The starting design is a 63-residue helical minibinder that lays its second and third helices against a bacterial ferredoxin.

Starting binder: QISLEEFVRFMRKNKKKLLRKSKKYRYYMKGFEMTEKNYLEKGYKRDFERFYIKYYKEIRRDL

Target: MDMVSPVEPWTYLLESTRFDRAHRVLKMPKVTFVTDKITVEVPVGAAIPDIVDQCGATLPFGCRMGSCGTCRCIIEEGLENLNSLTQEENALFENLTSVGATERLGCQLKIMGDVKIRS

Structure prediction before any mutation:
Amino acid sequence: MDMVSPVEPWTYLLESTRFDRAHRVLKMPKVTFVTDKITVEVPVGAAIPDIVDQCGATLPFGCRMGSCGTCRCIIEEGLENLNSLTQEENALFENLTSVGATERLGCQLKIMGDVKIRS
Amino acid sequence: QISLEEFVRFMRKNKKKLLRKSKKYRYYMKGFEMTEKNYLEKGYKRDFERFYIKYYKEIRRDL
């Protein structure tokens, strides 16, 4: 009998956490920039400006702080796989009269799952 | 189709008119100014070119 057995009950918690983390890491979200025909795999939580800079997509950025609207884009698929609308997005979109239900500001986006973005 | 230098002159010439038109065009002006600034200060031409490509025809048409 192993003399170490009851001293490490949290070992199962660590293994459970590792399985959950390994599962999420092995299933990397795919981001598609539709107009550019570019698809990249990214870590969960990756920010769209960083992804665009790395892969060469053409989504433009101005302020990168949600205040200028230059990065407005349409989420064709996976809207539920993005962070919630930010306060900056709400403020900017409240000032506009024709905002589609699937429009976001690219500079405010974090990737939680598969998404297709049209600029 | 115009050069980026011609686009700059167009936006600057029409700034007051655009700012009075609607909140949408105030955001377009802000985006123009930020992308131009980033190009001039940091050499980031891509965002300025993409701003022109995305927005110029709409702005020109609506003036």
């Amino acid at each position: 009998m192993d003399m170490v057995s009851p001293v490490e009950p949290w070992t199962y918690l660590l293994e459970s956490t590792r399985f959950d983390r390994a599962h999420r890491v092995l299933k990397m979200p795919k981001v598609t920039f539709v107009t550019d025909k570019i698809t990249v795999e990214v870590p969960v939580g990756a920010a769209i400006p960083d992804i665009v800079d790395q892969c060469g997509a053409t989504l433009p950025f101005g302020c990168r702080m949600g205040s200028c609207g230059t990065c407005r884009c349409i989420i064709e698929e996976g809207l539920e796989n993005l962070n919630s609308l930010t306060q900056e997005e709400n403020a900017l979109f409240e000032n506009l009269t024709s905002v589609g239900a699937t429009e976001r500001l690219g500079c405010q986006l974090k990737i939680m799952g598969d998404v297709k973005i049209r600029s | 189709q115009i050069s980026l230098e011609e686009f700059v002159r167009f936006m600057r010439k029409n700034k007051k008119k655009l700012l009075r038109k609607s909140k949408k065009y105030r955001y377009y002006m802000k985006g123009f100014e930020m992308t131009e600034k980033n190009y001039l200060e940091k050499g980031y031409k891509r965002d300025f070119e993409r701003f022109y490509i995305k927005y110029y025809k709409e702005i020109r048409r609506d003036l």

All structures and binding effects here are computed by a model, not measured.

On binder helix 2, Lys23 and Tyr27 reach the target helix bearing Leu92 and Asn95, while Lys30, Met34 and Asn38 follow the target loop from Gly62 to Cys68. On helix 3, Arg46 and Asp47 form salt bridges with target Asp53 and Arg64, respectively. Binder Arg50 and Lys54 lie against target Pro60, and binder Phe51 and Tyr55 against target Thr70. Each variant carries one mutation in the baseline, the best binder design up to that point.

The first variant, p.Met34Glu, scores far below the baseline. Methionine rests against target Gly62 and Cys63, and glutamate keeps only Cys63. The binder shifts, losing the hydrogen bonds from its Lys30 to target Ser67 and from its Asp47 to the target Phe61 backbone. A charge is probably hard to accommodate where a nonpolar chain covered the loop.

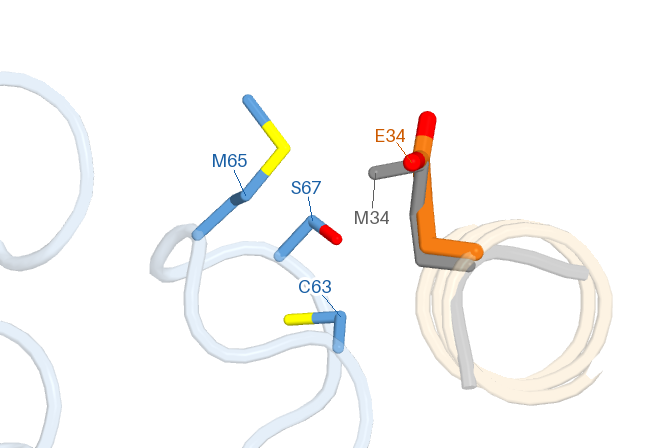
The p.Met34Glu site with target Cys63, Met65 and Ser67, the old binder laid onto the new pose (old side chain gray, new one orange, target residues blue). Each close-up shows one of several predicted models, with close polar atoms joined by dashes; the text follows the consensus of the predictions, so the two can differ.

With p.Gly31His, predicted affinity decreases sharply. This helix 2 glycine only grazes target Cys68 and Thr70, and with histidine there the model cannot place the binder reliably. The ring may need more room than the gap allows.

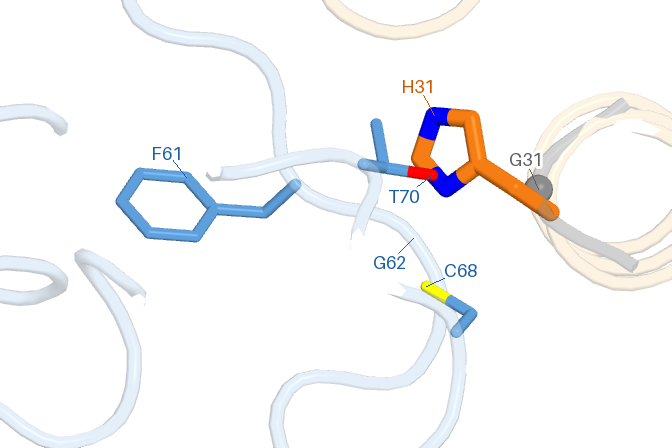
The p.Gly31His variant laid onto the earlier pose, with target Phe61, Gly62, Cys68 and Thr70.

On helix 3, p.Tyr55Arg is expected to hurt badly. Tyrosine lies against target Thr70 and hydrogen-bonds to the backbone of Gly69 and Thr70, whereas the variant has no dependable binding position. Arginine can donate hydrogen bonds too, but its flexible, charged chain seems a poor substitute for a rigid phenol.

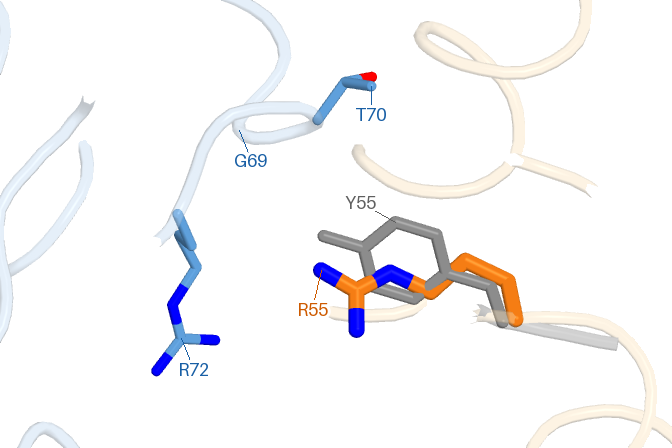
The p.Tyr55Arg variant on the earlier pose, beside target Gly69, Thr70 and Arg72.

The predicted effect of p.Tyr27Phe is negative. The ring on helix 2 still meets target Cys68, Leu92, Asn95 and Leu96, but the hydrogen bond to Asn95 and the contact with Ser67 disappear. Since only the hydroxyl is removed, that group appears to add something beyond ring packing.

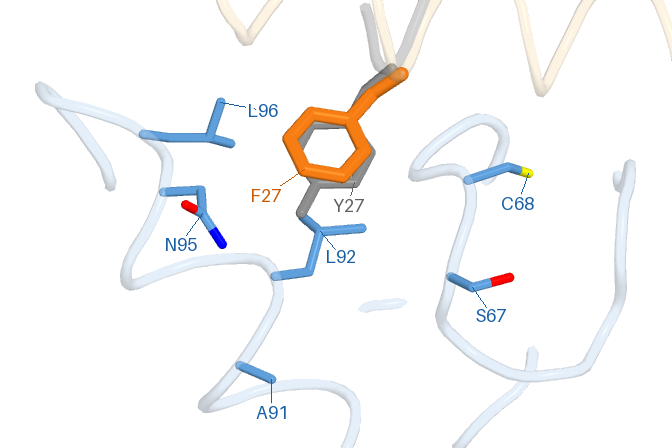
The p.Tyr27Phe site among target Ser67, Cys68, Ala91, Leu92, Asn95 and Leu96.

The p.Asp47Glu variant is far less likely to bind, by the model. Besides pairing with target Arg64, aspartate touches Pro60 and Phe61 and hydrogen-bonds to the Phe61 backbone. Glutamate keeps the charge, yet the binder's placement becomes uncertain, suggesting that side-chain length matters here.

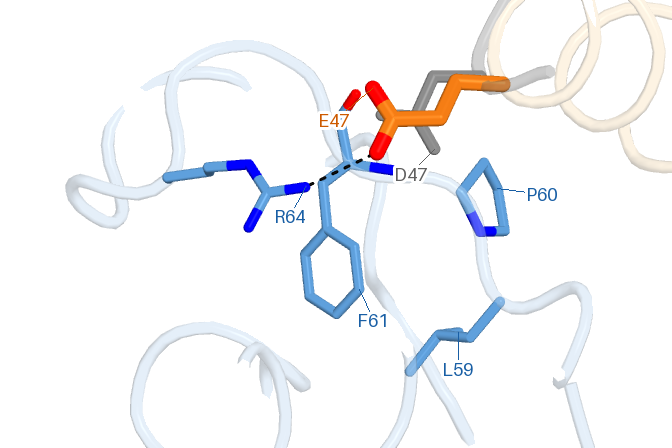
The p.Asp47Glu site with target Leu59, Pro60, Phe61 and Arg64.

At the same position, p.Asp47Ile scores far below the baseline. Branched, nonpolar isoleucine can supply neither the salt bridge nor the hydrogen bond of aspartate, which may be why no convincing complex emerges.

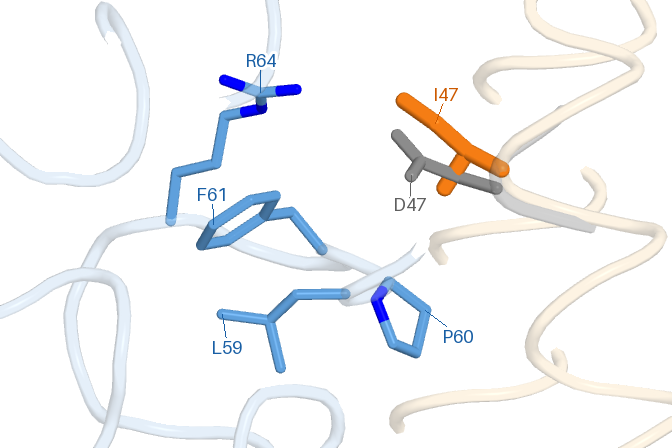
The p.Asp47Ile variant on the earlier pose, with target Leu59, Pro60, Phe61 and Arg64.

The charge reversal p.Lys23Glu leaves predicted affinity about the same and is not kept. Lysine touches and hydrogen-bonds to target Asn95, while glutamate only brushes Asn95 and Leu96. Binder Lys30 moves its hydrogen bond to the backbone of target Ser67. Evidently, little depends on a lysine at position 23.

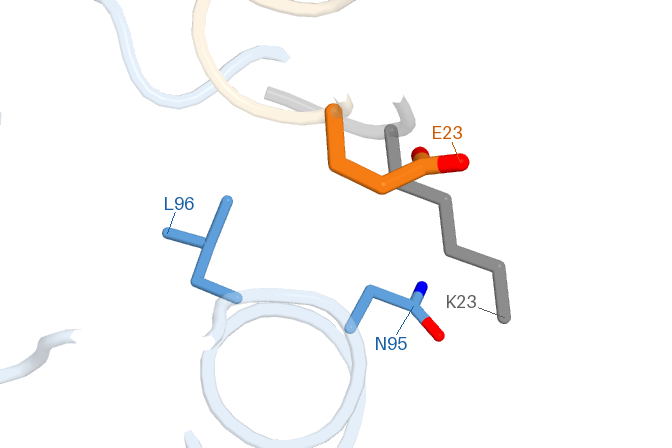
The p.Lys23Glu site beside target Asn95 and Leu96.

For p.Tyr55Ala, the predicted effect is strongly negative. Alanine lacks both the ring that lies on target Thr70 and the hydroxyl that reaches the loop backbone, and the model finds no reliable pose. This suggests that losing tyrosine is costly even when no charge is introduced.

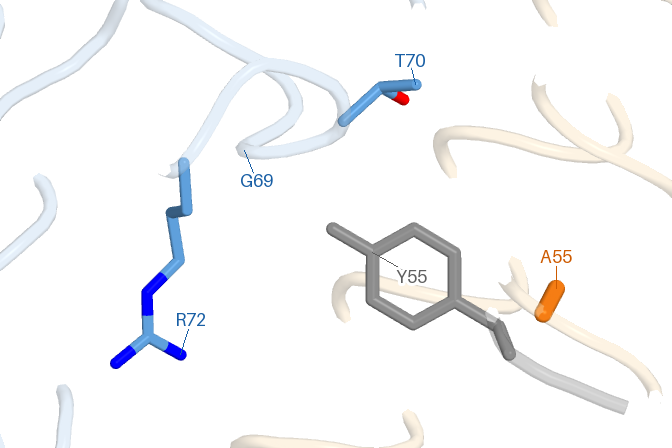
The p.Tyr55Ala site with target Gly69, Thr70 and Arg72.

Predicted affinity decreases steeply with p.Asp47Phe. A bulky ring replaces the carboxylate that engaged target Arg64 and the Phe61 backbone. The resulting pose is too uncertain to show what the ring might touch.

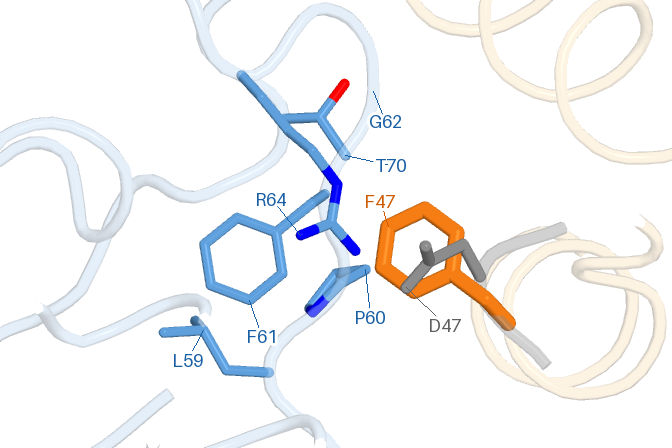
The p.Asp47Phe variant on the earlier pose, with target Leu59, Pro60, Phe61, Gly62, Arg64 and Thr70.

In the binder loop between helices 2 and 3, p.Tyr44Arg is expected to help. Tyrosine has no consistent partner, whereas arginine forms a salt bridge with target Asp53. It also approaches the positive target Arg64, but the attraction apparently outweighs the repulsion. This variant becomes the baseline.

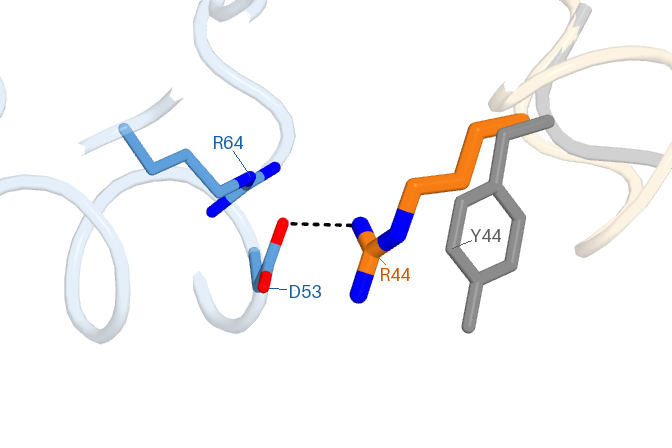
The p.Tyr44Arg site with target Asp53 and Arg64.

The p.Gly31Ala variant scores far below this new baseline. Adding just a methyl group near target Cys68 and Thr70 leaves the binder without a trustworthy pose. Together with histidine, this suggests that helix 2 passes too close to the target loop to fit a side chain here.

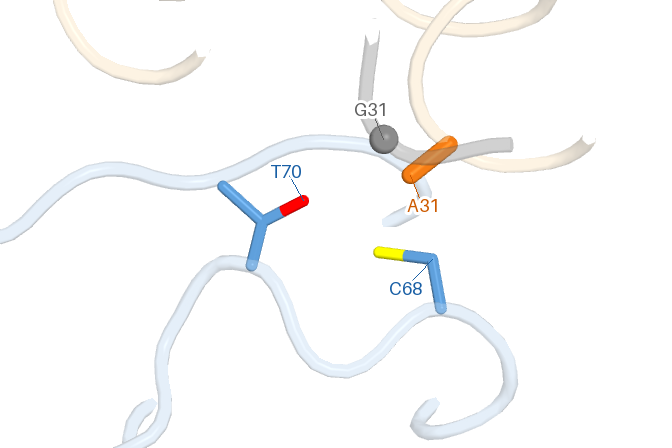
The p.Gly31Ala site facing target Cys68 and Thr70.

With p.Asn38Gln, predicted affinity decreases. Either amide hydrogen-bonds to the target Gly62 backbone, so the visible losses lie elsewhere on helix 2. Binder Lys23 and Lys30 lose their hydrogen bonds to target Asn95 and Ser67, and binder Tyr27 leaves Ser67. The longer chain may keep its own bond by nudging the helix.

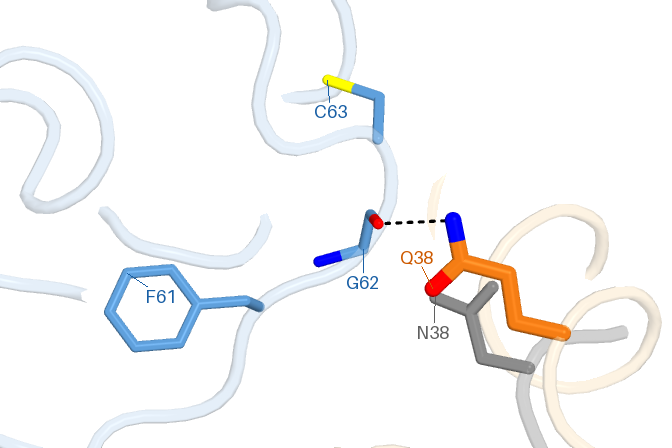
The p.Asn38Gln site with target Phe61, Gly62 and Cys63.

The mutation p.Tyr55Leu is expected to hurt. Leucine touches target Cys68 instead of Thr70 and cannot make tyrosine's hydrogen bonds. Those from binder Lys23, Asn38 and Asp47 to target Asn95, Gly62 and Phe61 go as well. Nonpolar bulk alone seems insufficient at this position.

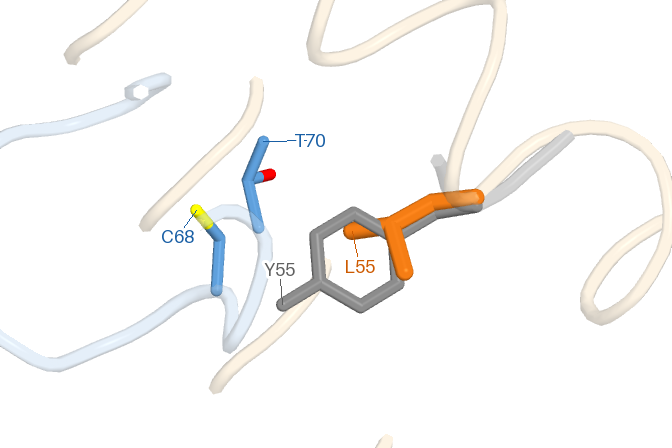
The p.Tyr55Leu site with target Cys68 and Thr70, the old binder laid onto the new pose.

Tried again with binder Arg44 present, p.Asp47Phe scores below the baseline. This time the ring settles against target Val52, Leu59, Pro60 and Phe61, and the drop is smaller, perhaps because Arg44 helps hold the binder in place. Even so, hydrophobic packing does not appear to repay the loss of aspartate's polar interactions.

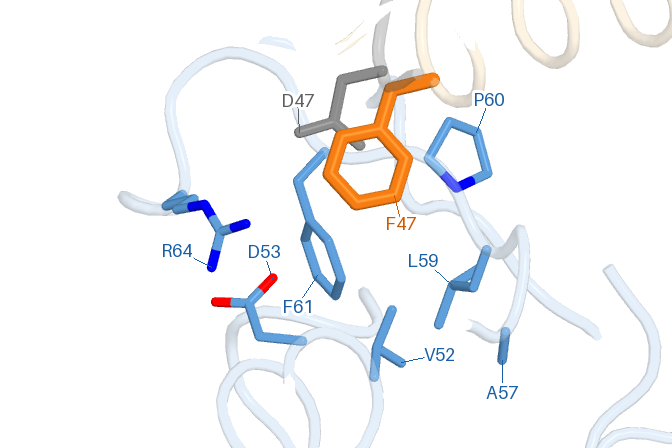
The p.Asp47Phe site among target Val52, Asp53, Ala57, Leu59, Pro60, Phe61 and Arg64.

The predicted effect of p.Lys23Ser is positive. Serine stays against target Asn95 but hydrogen-bonds to its backbone rather than its side chain. A short side chain gives up less freedom than lysine when held still, which may explain the gain. Ser23 joins Arg44 in the baseline.

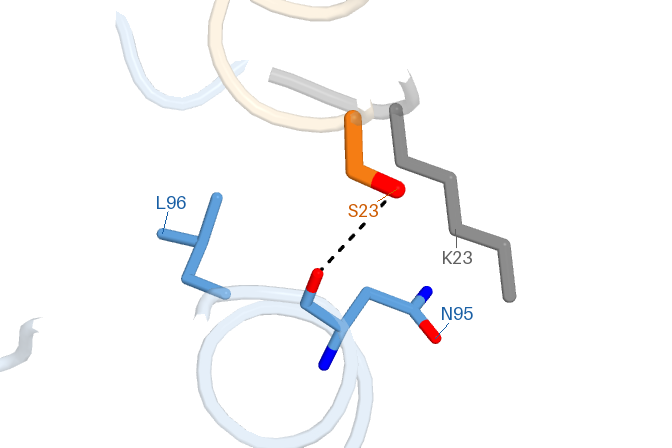
The p.Lys23Ser site beside target Asn95 and Leu96.

By the model, p.Lys30Ile makes the design less likely to bind. Lysine lies along target Ser67 and Cys68 and hydrogen-bonds to the Ser67 backbone, while isoleucine retains only the Cys68 contact. This helix 2 position seems to benefit from reach and a polar tip.

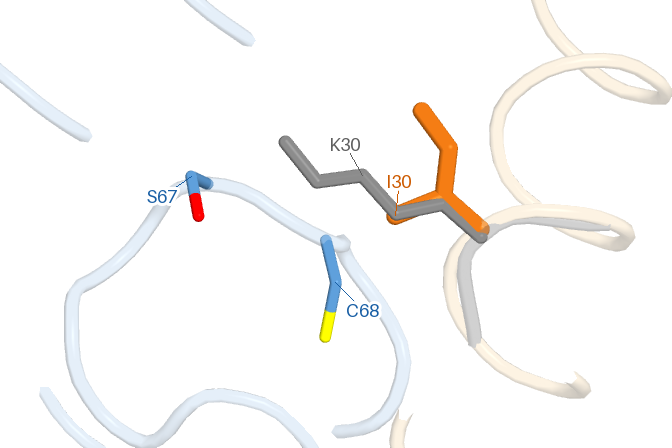
The p.Lys30Ile site with target Ser67 and Cys68.

Repeated on the current baseline, p.Met34Glu has a strongly negative predicted effect. Glutamate keeps target Cys63 and trades Gly62 for Met65. Binder Arg44 gains contact with target Arg64, but binder Tyr27 and Asp47 lose their hydrogen bonds to target Asn95 and Phe61. The mutations kept so far do not seem to make an acid acceptable here.

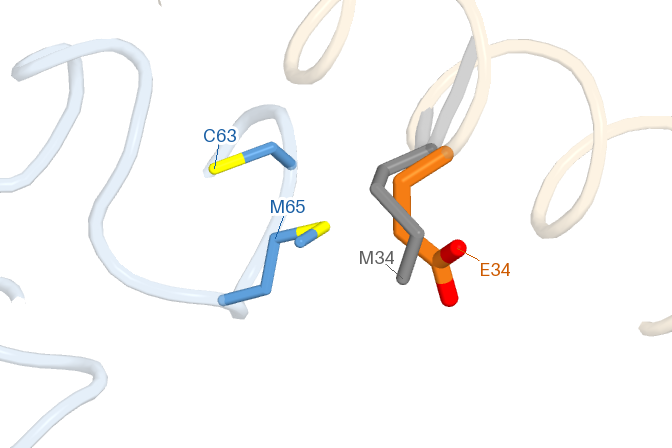
The p.Met34Glu site with target Cys63 and Met65, the old binder laid onto the new pose.

With p.Thr35Ser on helix 2, predicted affinity increases greatly, and the variant becomes the baseline. Threonine skims target Phe61, Gly62 and Thr70; serine skims just Phe61 and Gly62. Binder Arg44 now leans on target Arg64, while binder Asp47 nears the like-charged target Asp53. Hydrogen bonds from binder Asp47, Lys54 and Tyr55 to the target backbone at Phe61, Arg72 and Gly69 are lost. These contacts do not explain the gain, though removing a methyl group might relieve crowding.

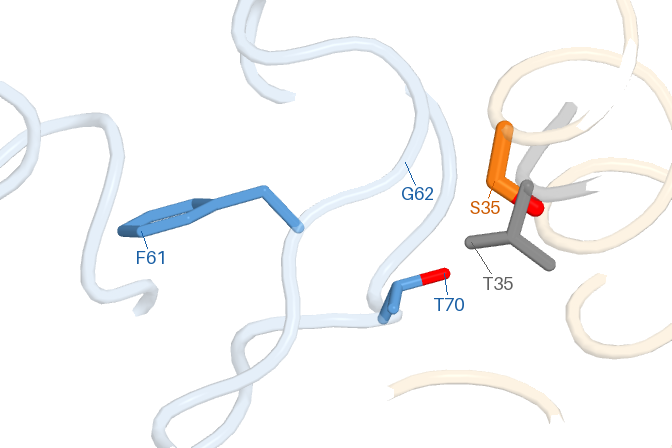
The p.Thr35Ser site with target Phe61, Gly62 and Thr70.

The p.Arg44Val variant scores far below the baseline. Valine makes no lasting contact, giving up the salt bridge to target Asp53 and the packing against Arg64. Binder Arg46 takes over Asp53, and binder Asp47 and Arg50 gain hydrogen bonds to the target backbone at Phe61 and Gly56. These apparently cannot compensate, which supports a specific role for arginine in the loop.

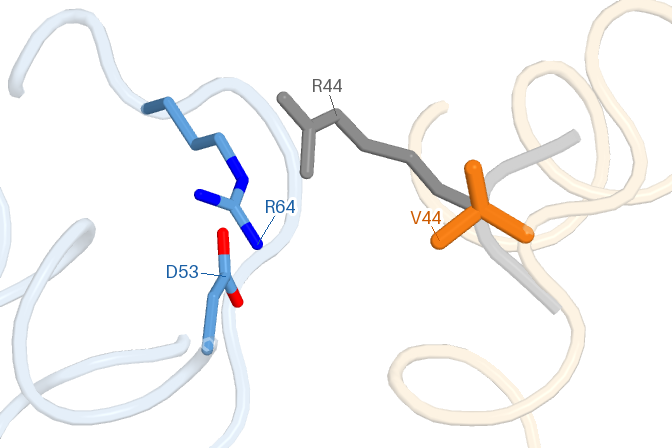
The p.Arg44Val site with target Asp53 and Arg64.

The best design overall combines p.Lys23Ser, p.Thr35Ser and p.Tyr44Arg. It scores far above the start, and its interface is predicted with confidence.

Final binder: QISLEEFVRFMRKNKKKLLRKSSKYRYYMKGFEMSEKNYLEKGRKRDFERFYIKYYKEIRRDL

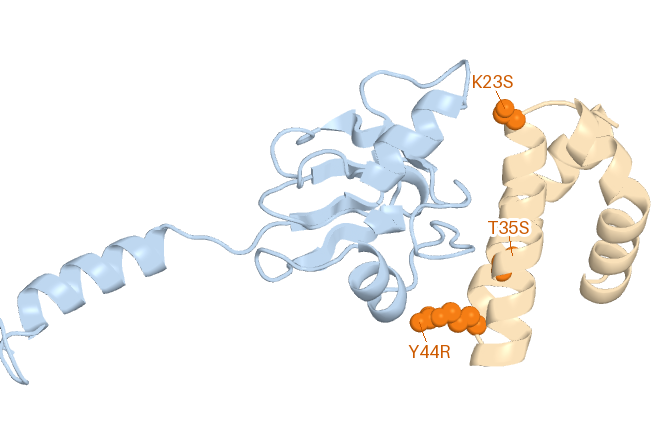
The whole final complex, with the target pale blue, the binder pale orange and the side chains that differ from the start as orange spheres.

Against this ferredoxin, the predictions favor a binder that fits closely over the target loop from Pro60 to Thr70 and hydrogen-bonds to its backbone. That means small residues where helix 2 skims the loop, glycine at binder position 31 and serine at 35, with nonpolar Met34 covering target Gly62 and Cys63. Binder Lys30 and Asn38 supply polar tips that reach the target backbone at Ser67 and Gly62, and Ser23 does the same at target Asn95. Tyrosine is preferred at binder positions 27 and 55, where it combines ring packing with hydrogen bonding to target Asn95 and Thr70. The favored charges are complementary: binder Arg44 for target Asp53, and the short binder Asp47 for target Arg64. Binder Arg50, Phe51 and Lys54 add packing, though alternatives there are untested.

The predictions argue against adding a side chain at binder position 31, placing glutamate at 34, removing the hydroxyl at 27, or replacing Tyr55. They also disfavor exchanging the polar groups at 30, 44 and 47 for nonpolar ones, and lengthening Asn38 or Asp47 by even one carbon.